Nanobody variants against a methyltransferase type 11 domain-containing protein from Actinomycetes

Target sequence: MATLDDLGVPDRSVSGILAWYSIIHTAPEDVPGILGEFARCLPDGGSLLLGIFEGARVEPFPHAVTTAYFWSVEEISQRLADAGFRVEATESRVDPGNRPHAALRARRVHLDK

Starting nanobody (the binder), numbered sequentially along the chain: QVQLVESGGGLVQAGGSLRLSCAASGSISRILFEGWYRQAPGKQRELVAAINSLGRTYYADSVKGRFTLSRDNAKNTVYLQMNSLKPEDTAVYYCNVETLRDYWGQGTQVTVSS

In silico complex, binder last:
């Protein structure tokens, strides 16, 4: 059984990861472990596309059946950099009737051995 | 206005060493990465070495084992120790501090003669 912090695939075995709203219910303190697993699964220069609910800061809110979290682009970018991703692009938008959204495109930086 | 000041470049024989320094003139908040890029004539600027806010370092394959990146937080200074230099290391080296926006130095020439 796979979890976001243990995807059950070999190191560097996938070329890209799409994580569209997949971390919105993850407690902020657990996000580093998930991003670390994404970095493990990707080769150098591998792509990550991450979709989040965007807010001014990291903040809980009720959503669906459990708590979700807003993230600012600044805060999630810091977590991405800590996990060895370089953010290449961000896009923010608010569609009518939806919560604010950000998409971040990042690439895995080559790790020191 | 914060400026990045590079020093330590120059001409060196193959097999030699140089140490590049990059000092920030003030505080830069929310740093994602600090490090060095280089650009040889006719080539794209490429990452040489970077360090993130947790102290983890990253190196281009072409420089691993020869170059060492370090940071002195008290001096807001990043160093690149370049050992066993090769002619292919010849380039302009640029200091970079990446936040959501980038800060760049003006570049320092490193020339490695055979």
């Amino acid at each position: 059984m796979a979890t976001l912090d243990d995807l059950g695939v070999p190191d560097r075995s996938v070329s890209g990861i799409l994580a569209w709203y997949s971390i919105i219910h993850t407690a902020p303190e657990d996000v580093p472990g998930i991003l670390g697993e994404f970095a493990r699964c990707l080769p150098d220069g591998g792509s990550l596309l991450l979709g989040i609910f965007e807010g001014a800061r990291v903040e809980p809110f009720p959503h669906a059946v459990t708590t979700a979290y807003f993230w600012s682009v600044e805060e999630i970018s810091q977590r991405l950099a800590d996990a060895g991703f370089r953010v290449e692009a961000t896009e923010s938008r608010v569609d009518p009737g939806n919560r604010p959204h950000a998409a971040l495109r990042a690439r895995r930086v080559h790790l020191d051995k | 206005q914060v400026q990045l000041v590079e020093s330590g470049g120059g001409l060196v024989q193959a097999g030699g060493s140089l140490r590049l320094s990059c000092a920030a003139s003030g505080s830069i908040s929310r740093i994602l990465f600090e490090g060095w890029y280089r650009q040889a004539p006719g080539k794209q600027r490429e990452l040489v070495a970077a360090i993130n806010s947790l102290g983890r370092t990253y190196y281009a394959d072409s420089v691993k084992g020869r170059f060492t990146l370090s940071r002195d937080n008290a001096k807001n200074t990043v160093y690149l120790q370049m050992n066993s230099l090769k002619p292919e290391d010849t380039a302009v080296y640029y200091c970079n501090v990446e936040t959501l926006r980038d800060y760049w130095g003006q570049g320092t020439q490193v020339t490695v003669s055979s």

All structures and effects on binding given here are computed by a prediction model, and none is measured in a laboratory.

1. Problem: Binder F33, in CDR1, rests against target A81, F85 and R86. What does F33Y do? Solution: The swap is computed to be unfavorable, and the starting design remains the running best. The variant cannot be placed reliably on the target, but the added hydroxyl may be hard to accommodate in this snug spot.

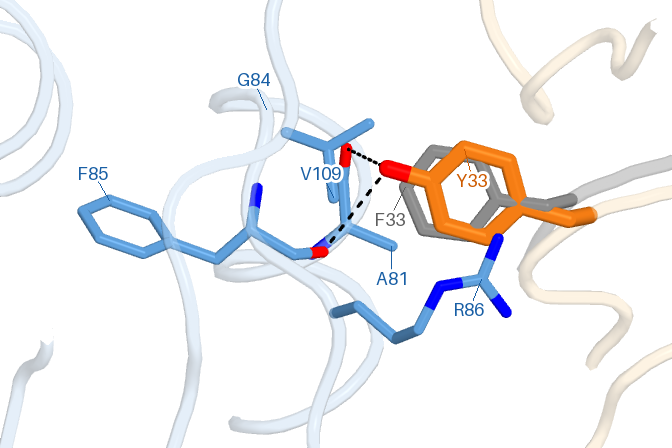
F33Y beside target A81, F85 and R86, with the old side chain gray, the new one orange and target residues blue. The close-ups each come from a single predicted structure, whose polar contacts are dashed; the text follows the consensus of the predictions, so the two can differ.

2. Problem: Binder R30 forms salt bridges with target E74 and E75, and L32 lies against S77, Q78 and A81. In CDR2, T57 shares a backbone hydrogen bond with target D112, while Y58 covers G84 and V109 to L111. How does R30G/L32I/T57V/Y58D fare? Solution: It is computed to be unfavorable, with no dependable placement. Losing a positive charge and an aromatic surface could both hurt, but the swaps cannot be separated.

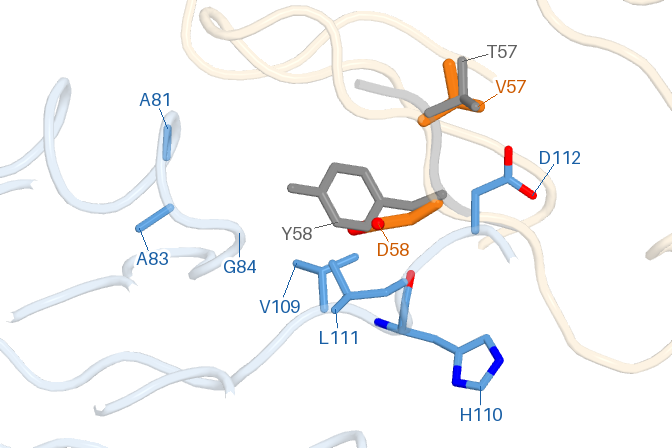
Y58D and T57V, laid onto the earlier design's pose, near target G84 and V109 to D112.

3. Problem: Binder S53, in CDR2, hydrogen bonds to target Q78 and D82. What happens with S53K? Solution: The computed effect is unfavorable, and the binding geometry becomes uncertain. Lysine could in principle pair with D82, but it is probably too long to replace serine's close hydrogen bonds.

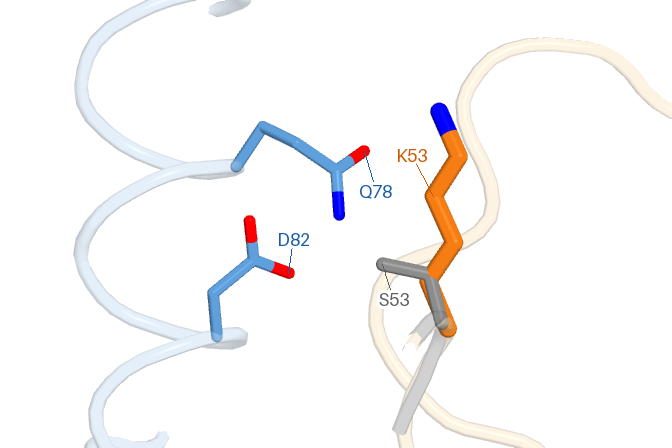
S53K with target Q78 and D82.

4. Problem: Binder L32 touches target S77, Q78 and A81, N52 hydrogen bonds to the backbone of A81 and D82, and Y59 leans on D112. Binder N96 has no steady partner. What follows from L32A/N52Y/Y59H/N96D? Solution: Together they are computed to be unfavorable, leaving no trustworthy complex. Alanine offers less surface and tyrosine may crowd the helix backbone, though neither can be singled out.

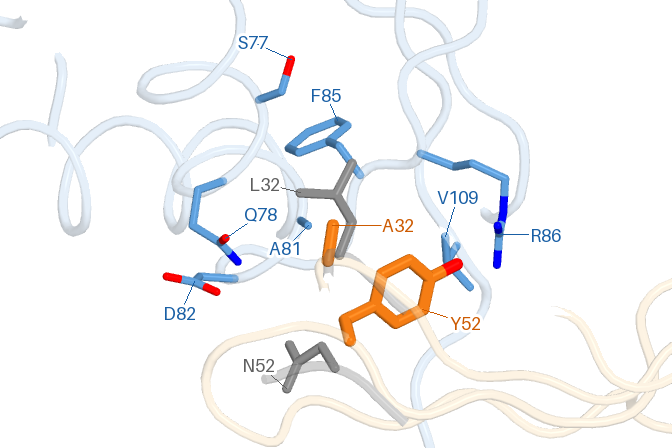
L32A and N52Y, laid onto the earlier design's pose, near target S77, Q78, A81 and D82.

5. Problem: Binder I31 makes a backbone hydrogen bond to target Q78, L32 and F33 flank target A81, and Y58 meets the target loop at V109 to L111. How does I31F/L32Y/F33L/Y58W compare? Solution: This variant is computed to be unfavorable. Its position on the target is unresolved, and rearranging so much bulk at once may disturb the fit.

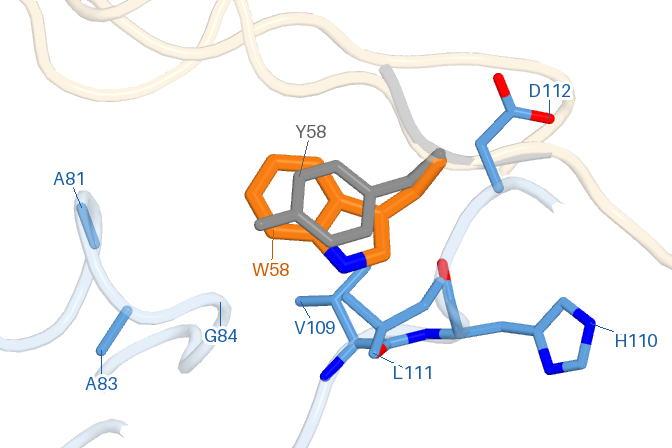
Y58W, laid onto the earlier design's pose, near target G84, V109, H110 and L111.

6. Problem: Binder R30 lies against target E74 and pairs with both E74 and E75. What is the effect of R30H? Solution: It is computed to be unfavorable, and no clear binding mode emerges. Histidine is shorter and mostly neutral, so it probably serves the two glutamates poorly.

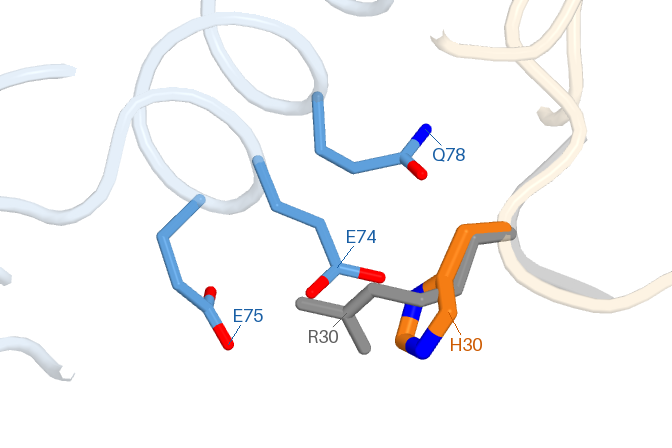
R30H with target E74, E75 and Q78.

7. Problem: Binder R30 pairs with target E74 and E75, L32 and F33 sit around A81, and E98 in CDR3 forms a salt bridge with R86. What does R30L/L32I/F33H/E98Y do? Solution: The result is computed to be unfavorable, without a reliable structure. Removing the charges that complement both the acidic helix and R86 is a plausible cause.

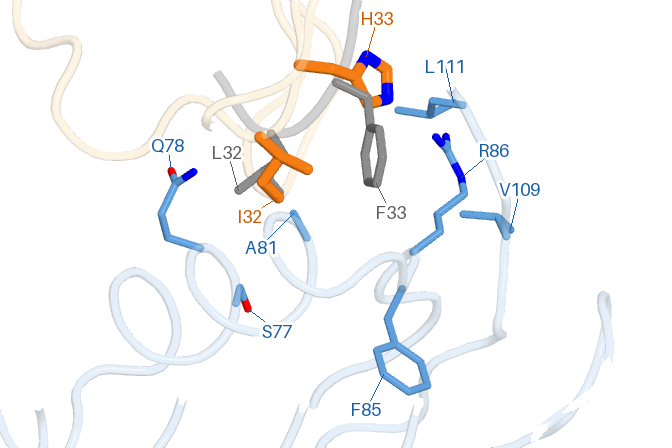
F33H and L32I near target S77, Q78, A81, F85 and R86.

8. Problem: Binder L32 contacts target S77, Q78 and A81, Y59 contacts D112, and L100 in CDR3 contacts V73 and E74. Binder N96 has no lasting contact. How does L32M/Y59F/N96Y/L100D fare? Solution: The combination is computed to be unfavorable, and its placement is doubtful. Binder D100 might be repelled by target E74, although the other swaps could contribute.

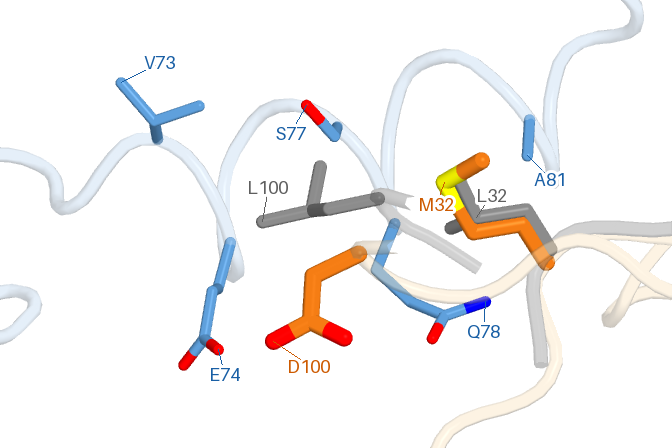
L100D and L32M, laid onto the earlier design's pose, near target V73, E74, S77 and A81.

9. Problem: Binder S29, in CDR1, makes no steady contact with the target. What happens with S29R? Solution: The swap is computed to be unfavorable, so the starting design is still the running best. The complex is poorly defined, and the contacts do not explain why.

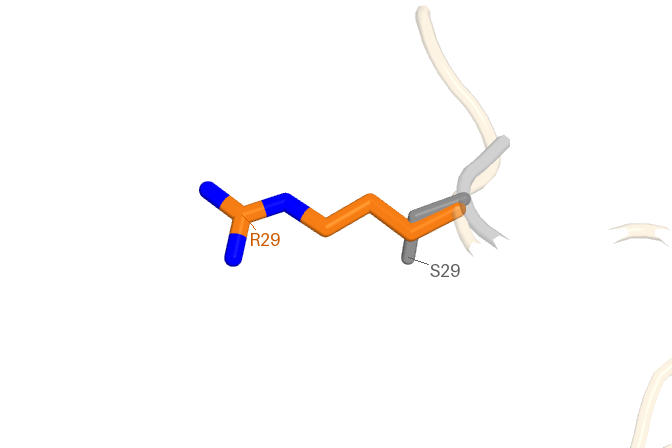
S29R, with no target residue close enough to be drawn.

10. Problem: Binder S29 has no steady partner, R30 pairs with target E74 and E75, L32 touches S77, Q78 and A81, and Y58 covers G84 and V109 to L111. What follows from S29R/R30K/L32F/Y58L? Solution: This set is computed to be favorable, and all four swaps enter the running best. Binder R29 still lacks a partner, while K30 rests on target E74 and keeps the E75 salt bridge. Binder F32 meets the same residues as leucine, L58 touches V109, and the unchanged R56 gains contact with L111. The ring at 32 may cover the helix more fully, but this variant isolates no swap.

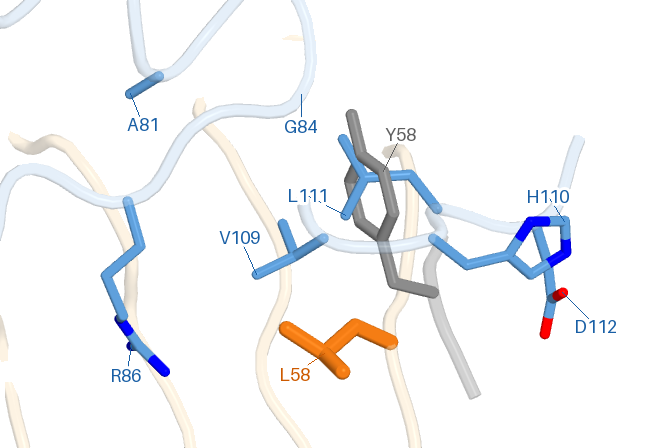
Y58L near target G84, V109, H110 and L111.

11. Problem: Binder R56, in CDR2, hydrogen bonds to the backbone of target L111 and lies against L111 and K113. What does R56K do? Solution: It is computed to be about neutral and is not kept. Lysine retains only the contact with L111, which suggests that arginine's other interactions bring little net benefit.

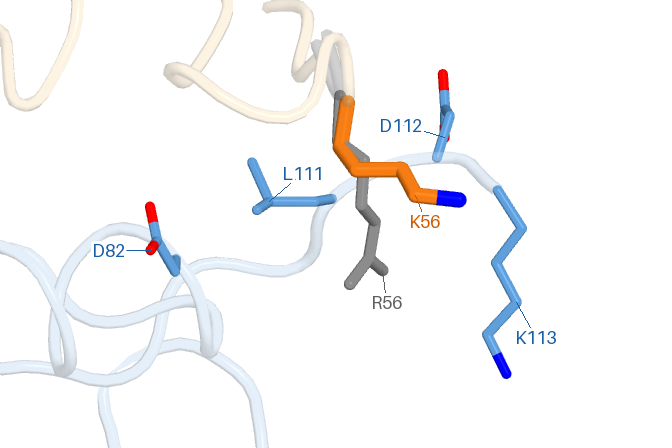
R56K with target L111, D112 and K113.

12. Problem: Binder F32 and F33 span the target from S77 to R86, E98 pairs with R86, and L100 touches V73 and E74. How does F32L/F33L/E98H/L100V compare? Solution: It is computed to be strongly unfavorable, with no credible placement. Three hydrophobic side chains shrink and a salt bridge partner disappears, and any of these could matter.

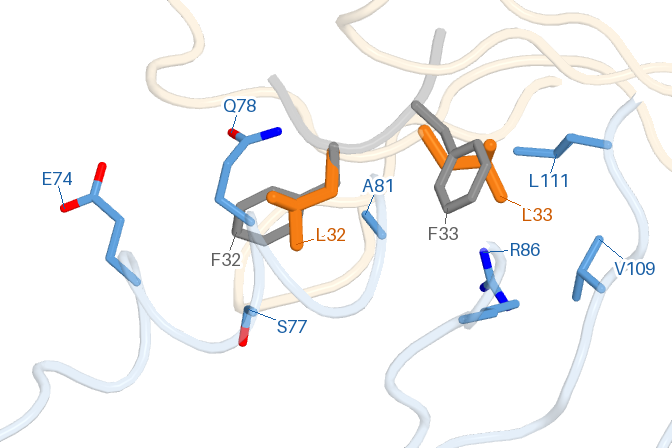
F32L and F33L near target S77, Q78, A81 and R86.

13. Problem: Binder E98 forms a salt bridge with R86 on the target strand. What is the effect of E98Y? Solution: This single swap is computed to be strongly unfavorable, and the model no longer settles on a binding mode. Tyrosine is bulky and uncharged, so the result points to the charge pair with R86 as an anchor.

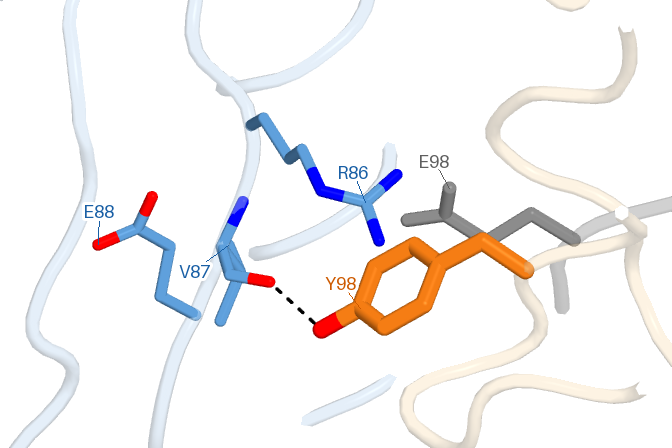
E98Y with target R86, V87 and E88.

14. Problem: The backbone of binder I31 bonds to target Q78, F32 and F33 flank A81, and L100 meets V73 and E74. What happens with I31L/F32L/F33L/L100I? Solution: The computed outcome is strongly unfavorable, and the structure is uncertain. All four positions stay hydrophobic and E98 is intact, so side-chain size and shape probably matter too.

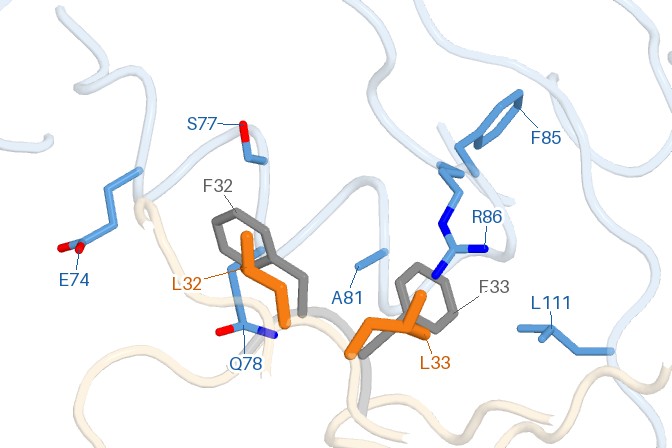
F32L and F33L, laid onto the earlier design's pose, near target S77, A81, F85 and R86.

15. Problem: Binder F32 lies along the target helix at S77, Q78 and A81. How does F32L fare alone? Solution: Returning to leucine is computed to be unfavorable, so F32 stays. Leucine reaches the same three residues but presumably covers them less well. This supports a share for L32F in the gain of variant 10.

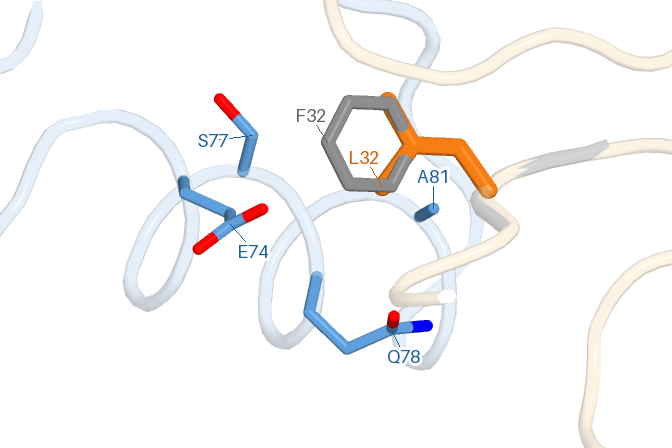
F32L with target S77, Q78 and A81.

16. Problem: Binder R56 touches target L111 and K113 and hydrogen bonds to the L111 backbone. What follows from R56G? Solution: The swap is computed to be strongly favorable and joins the running best. Glycine only grazes target L111 and D112, while binder R29 gains a salt bridge with target E74. Removing a long positive side chain near K113, or freeing the CDR2 backbone, may let the binder seat better. Either would fit the neutral result for lysine.

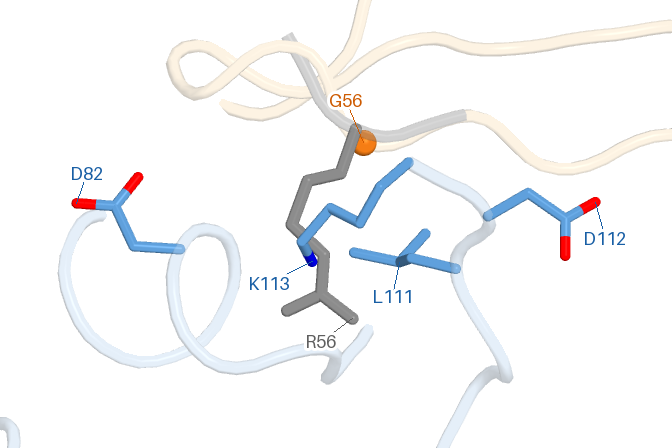
R56G with target L111, D112 and K113.

17. Problem: Binder A50 brushes target R86, S53 hydrogen bonds to Q78 and D82, G56 skims L111 and D112, and L58 contacts V109 and L111. What does A50H/S53T/G56L/L58T do? Solution: It is computed to be strongly unfavorable and yields no reliable complex. Enlarging three small residues may crowd CDR2, and threonine at 58 offers less hydrophobic surface, but the cause is not isolated.

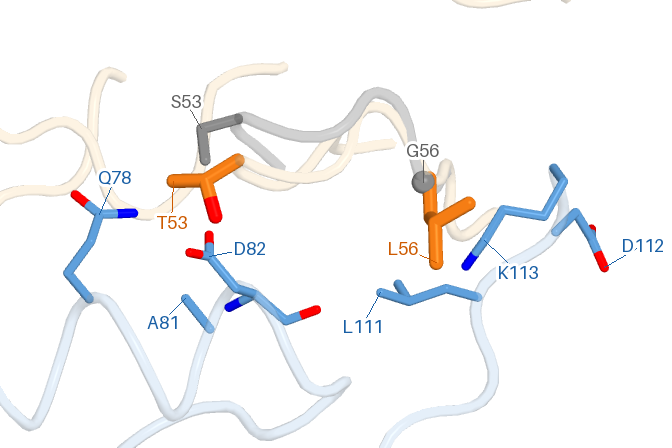
S53T and G56L, laid onto the earlier design's pose, near target Q78, D82, L111 and D112.

18. Problem: Binder F32 rests against target S77, Q78 and A81. How does F32Y compare? Solution: The added hydroxyl is computed to be strongly unfavorable. Tyrosine keeps those contacts and hydrogen bonds to the backbone of target E74, but binder L100 loses its contact with E74. The new bond may come at the cost of neighboring packing.

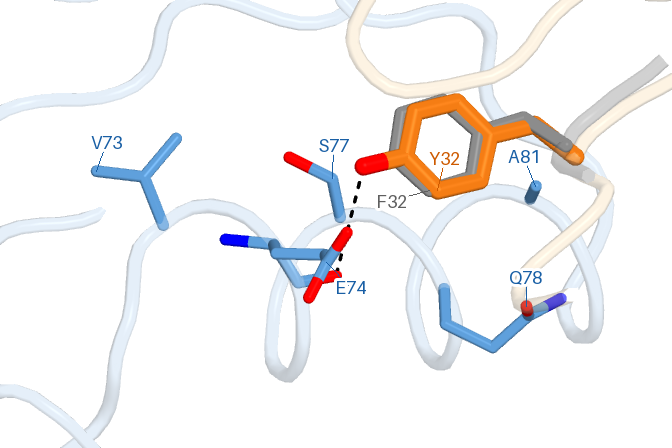
F32Y with target E74, S77, Q78 and A81.

19. Problem: Binder R29 and K30 pair with target E74 and E75 respectively, the I31 backbone bonds to Q78, and L58 touches V109 and L111. What happens with R29N/K30H/I31Y/L58V? Solution: The variant is computed to be strongly unfavorable, and its placement is unclear. Losing both positive charges opposite the glutamates is a likely contributor, though untested alone.

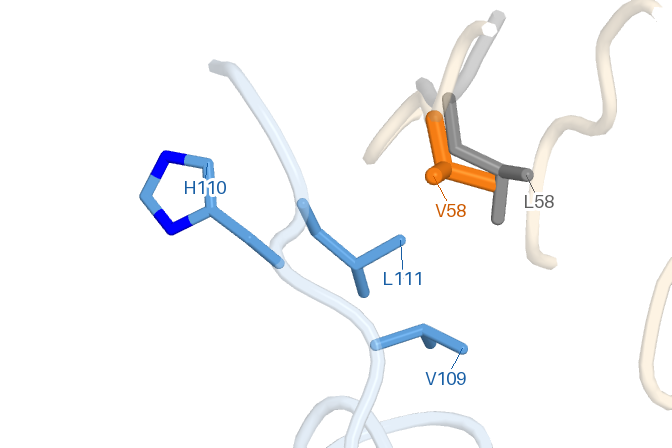
L58V with target V109, H110 and L111.

The best design overall is variant 16, which carries S29R/R30K/L32F/R56G/Y58L. It is computed to be much more favorable than the start, with moderate confidence in the predicted interface.

Final sequence: QVQLVESGGGLVQAGGSLRLSCAASGSIRKIFFEGWYRQAPGKQRELVAAINSLGGTLYADSVKGRFTLSRDNAKNTVYLQMNSLKPEDTAVYYCNVETLRDYWGQGTQVTVSS

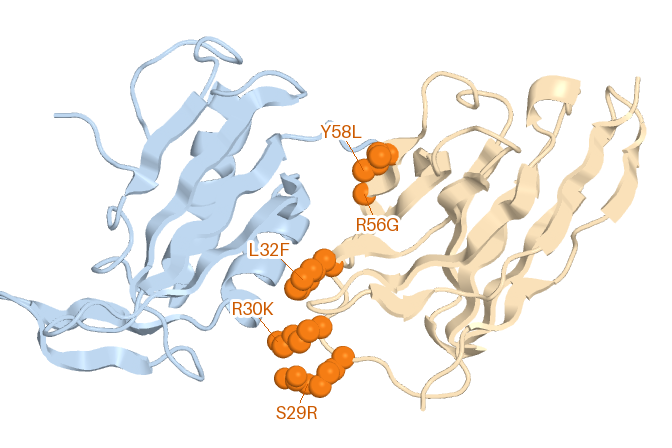
The final complex, with the target pale blue, the binder pale orange and the side chains that differ from the start as orange spheres.

Against the target helix, the predictions favor positive charge facing E74 and E75, supplied by binder K30 and R29, although R29 is unfavorable when added alone to the start. They favor phenylalanine at binder 32 over S77, Q78 and A81, and at 33 against A81, F85 and R86. A small serine at binder 53 suits target Q78 and D82, and glutamate at 98 suits R86.

At the target's V109 to K113 stretch, the predictions favor glycine at binder 56, with L58 providing hydrophobic contact. The best design also retains hydrogen bonds from binder I31, Y37, N52 and T57 and contacts from L54 and L100, none tested individually. The predictions argue against tyrosine at binder 32, 33 or 98, leucine at 32, histidine at 30, lysine at 53, and long positive side chains at 56.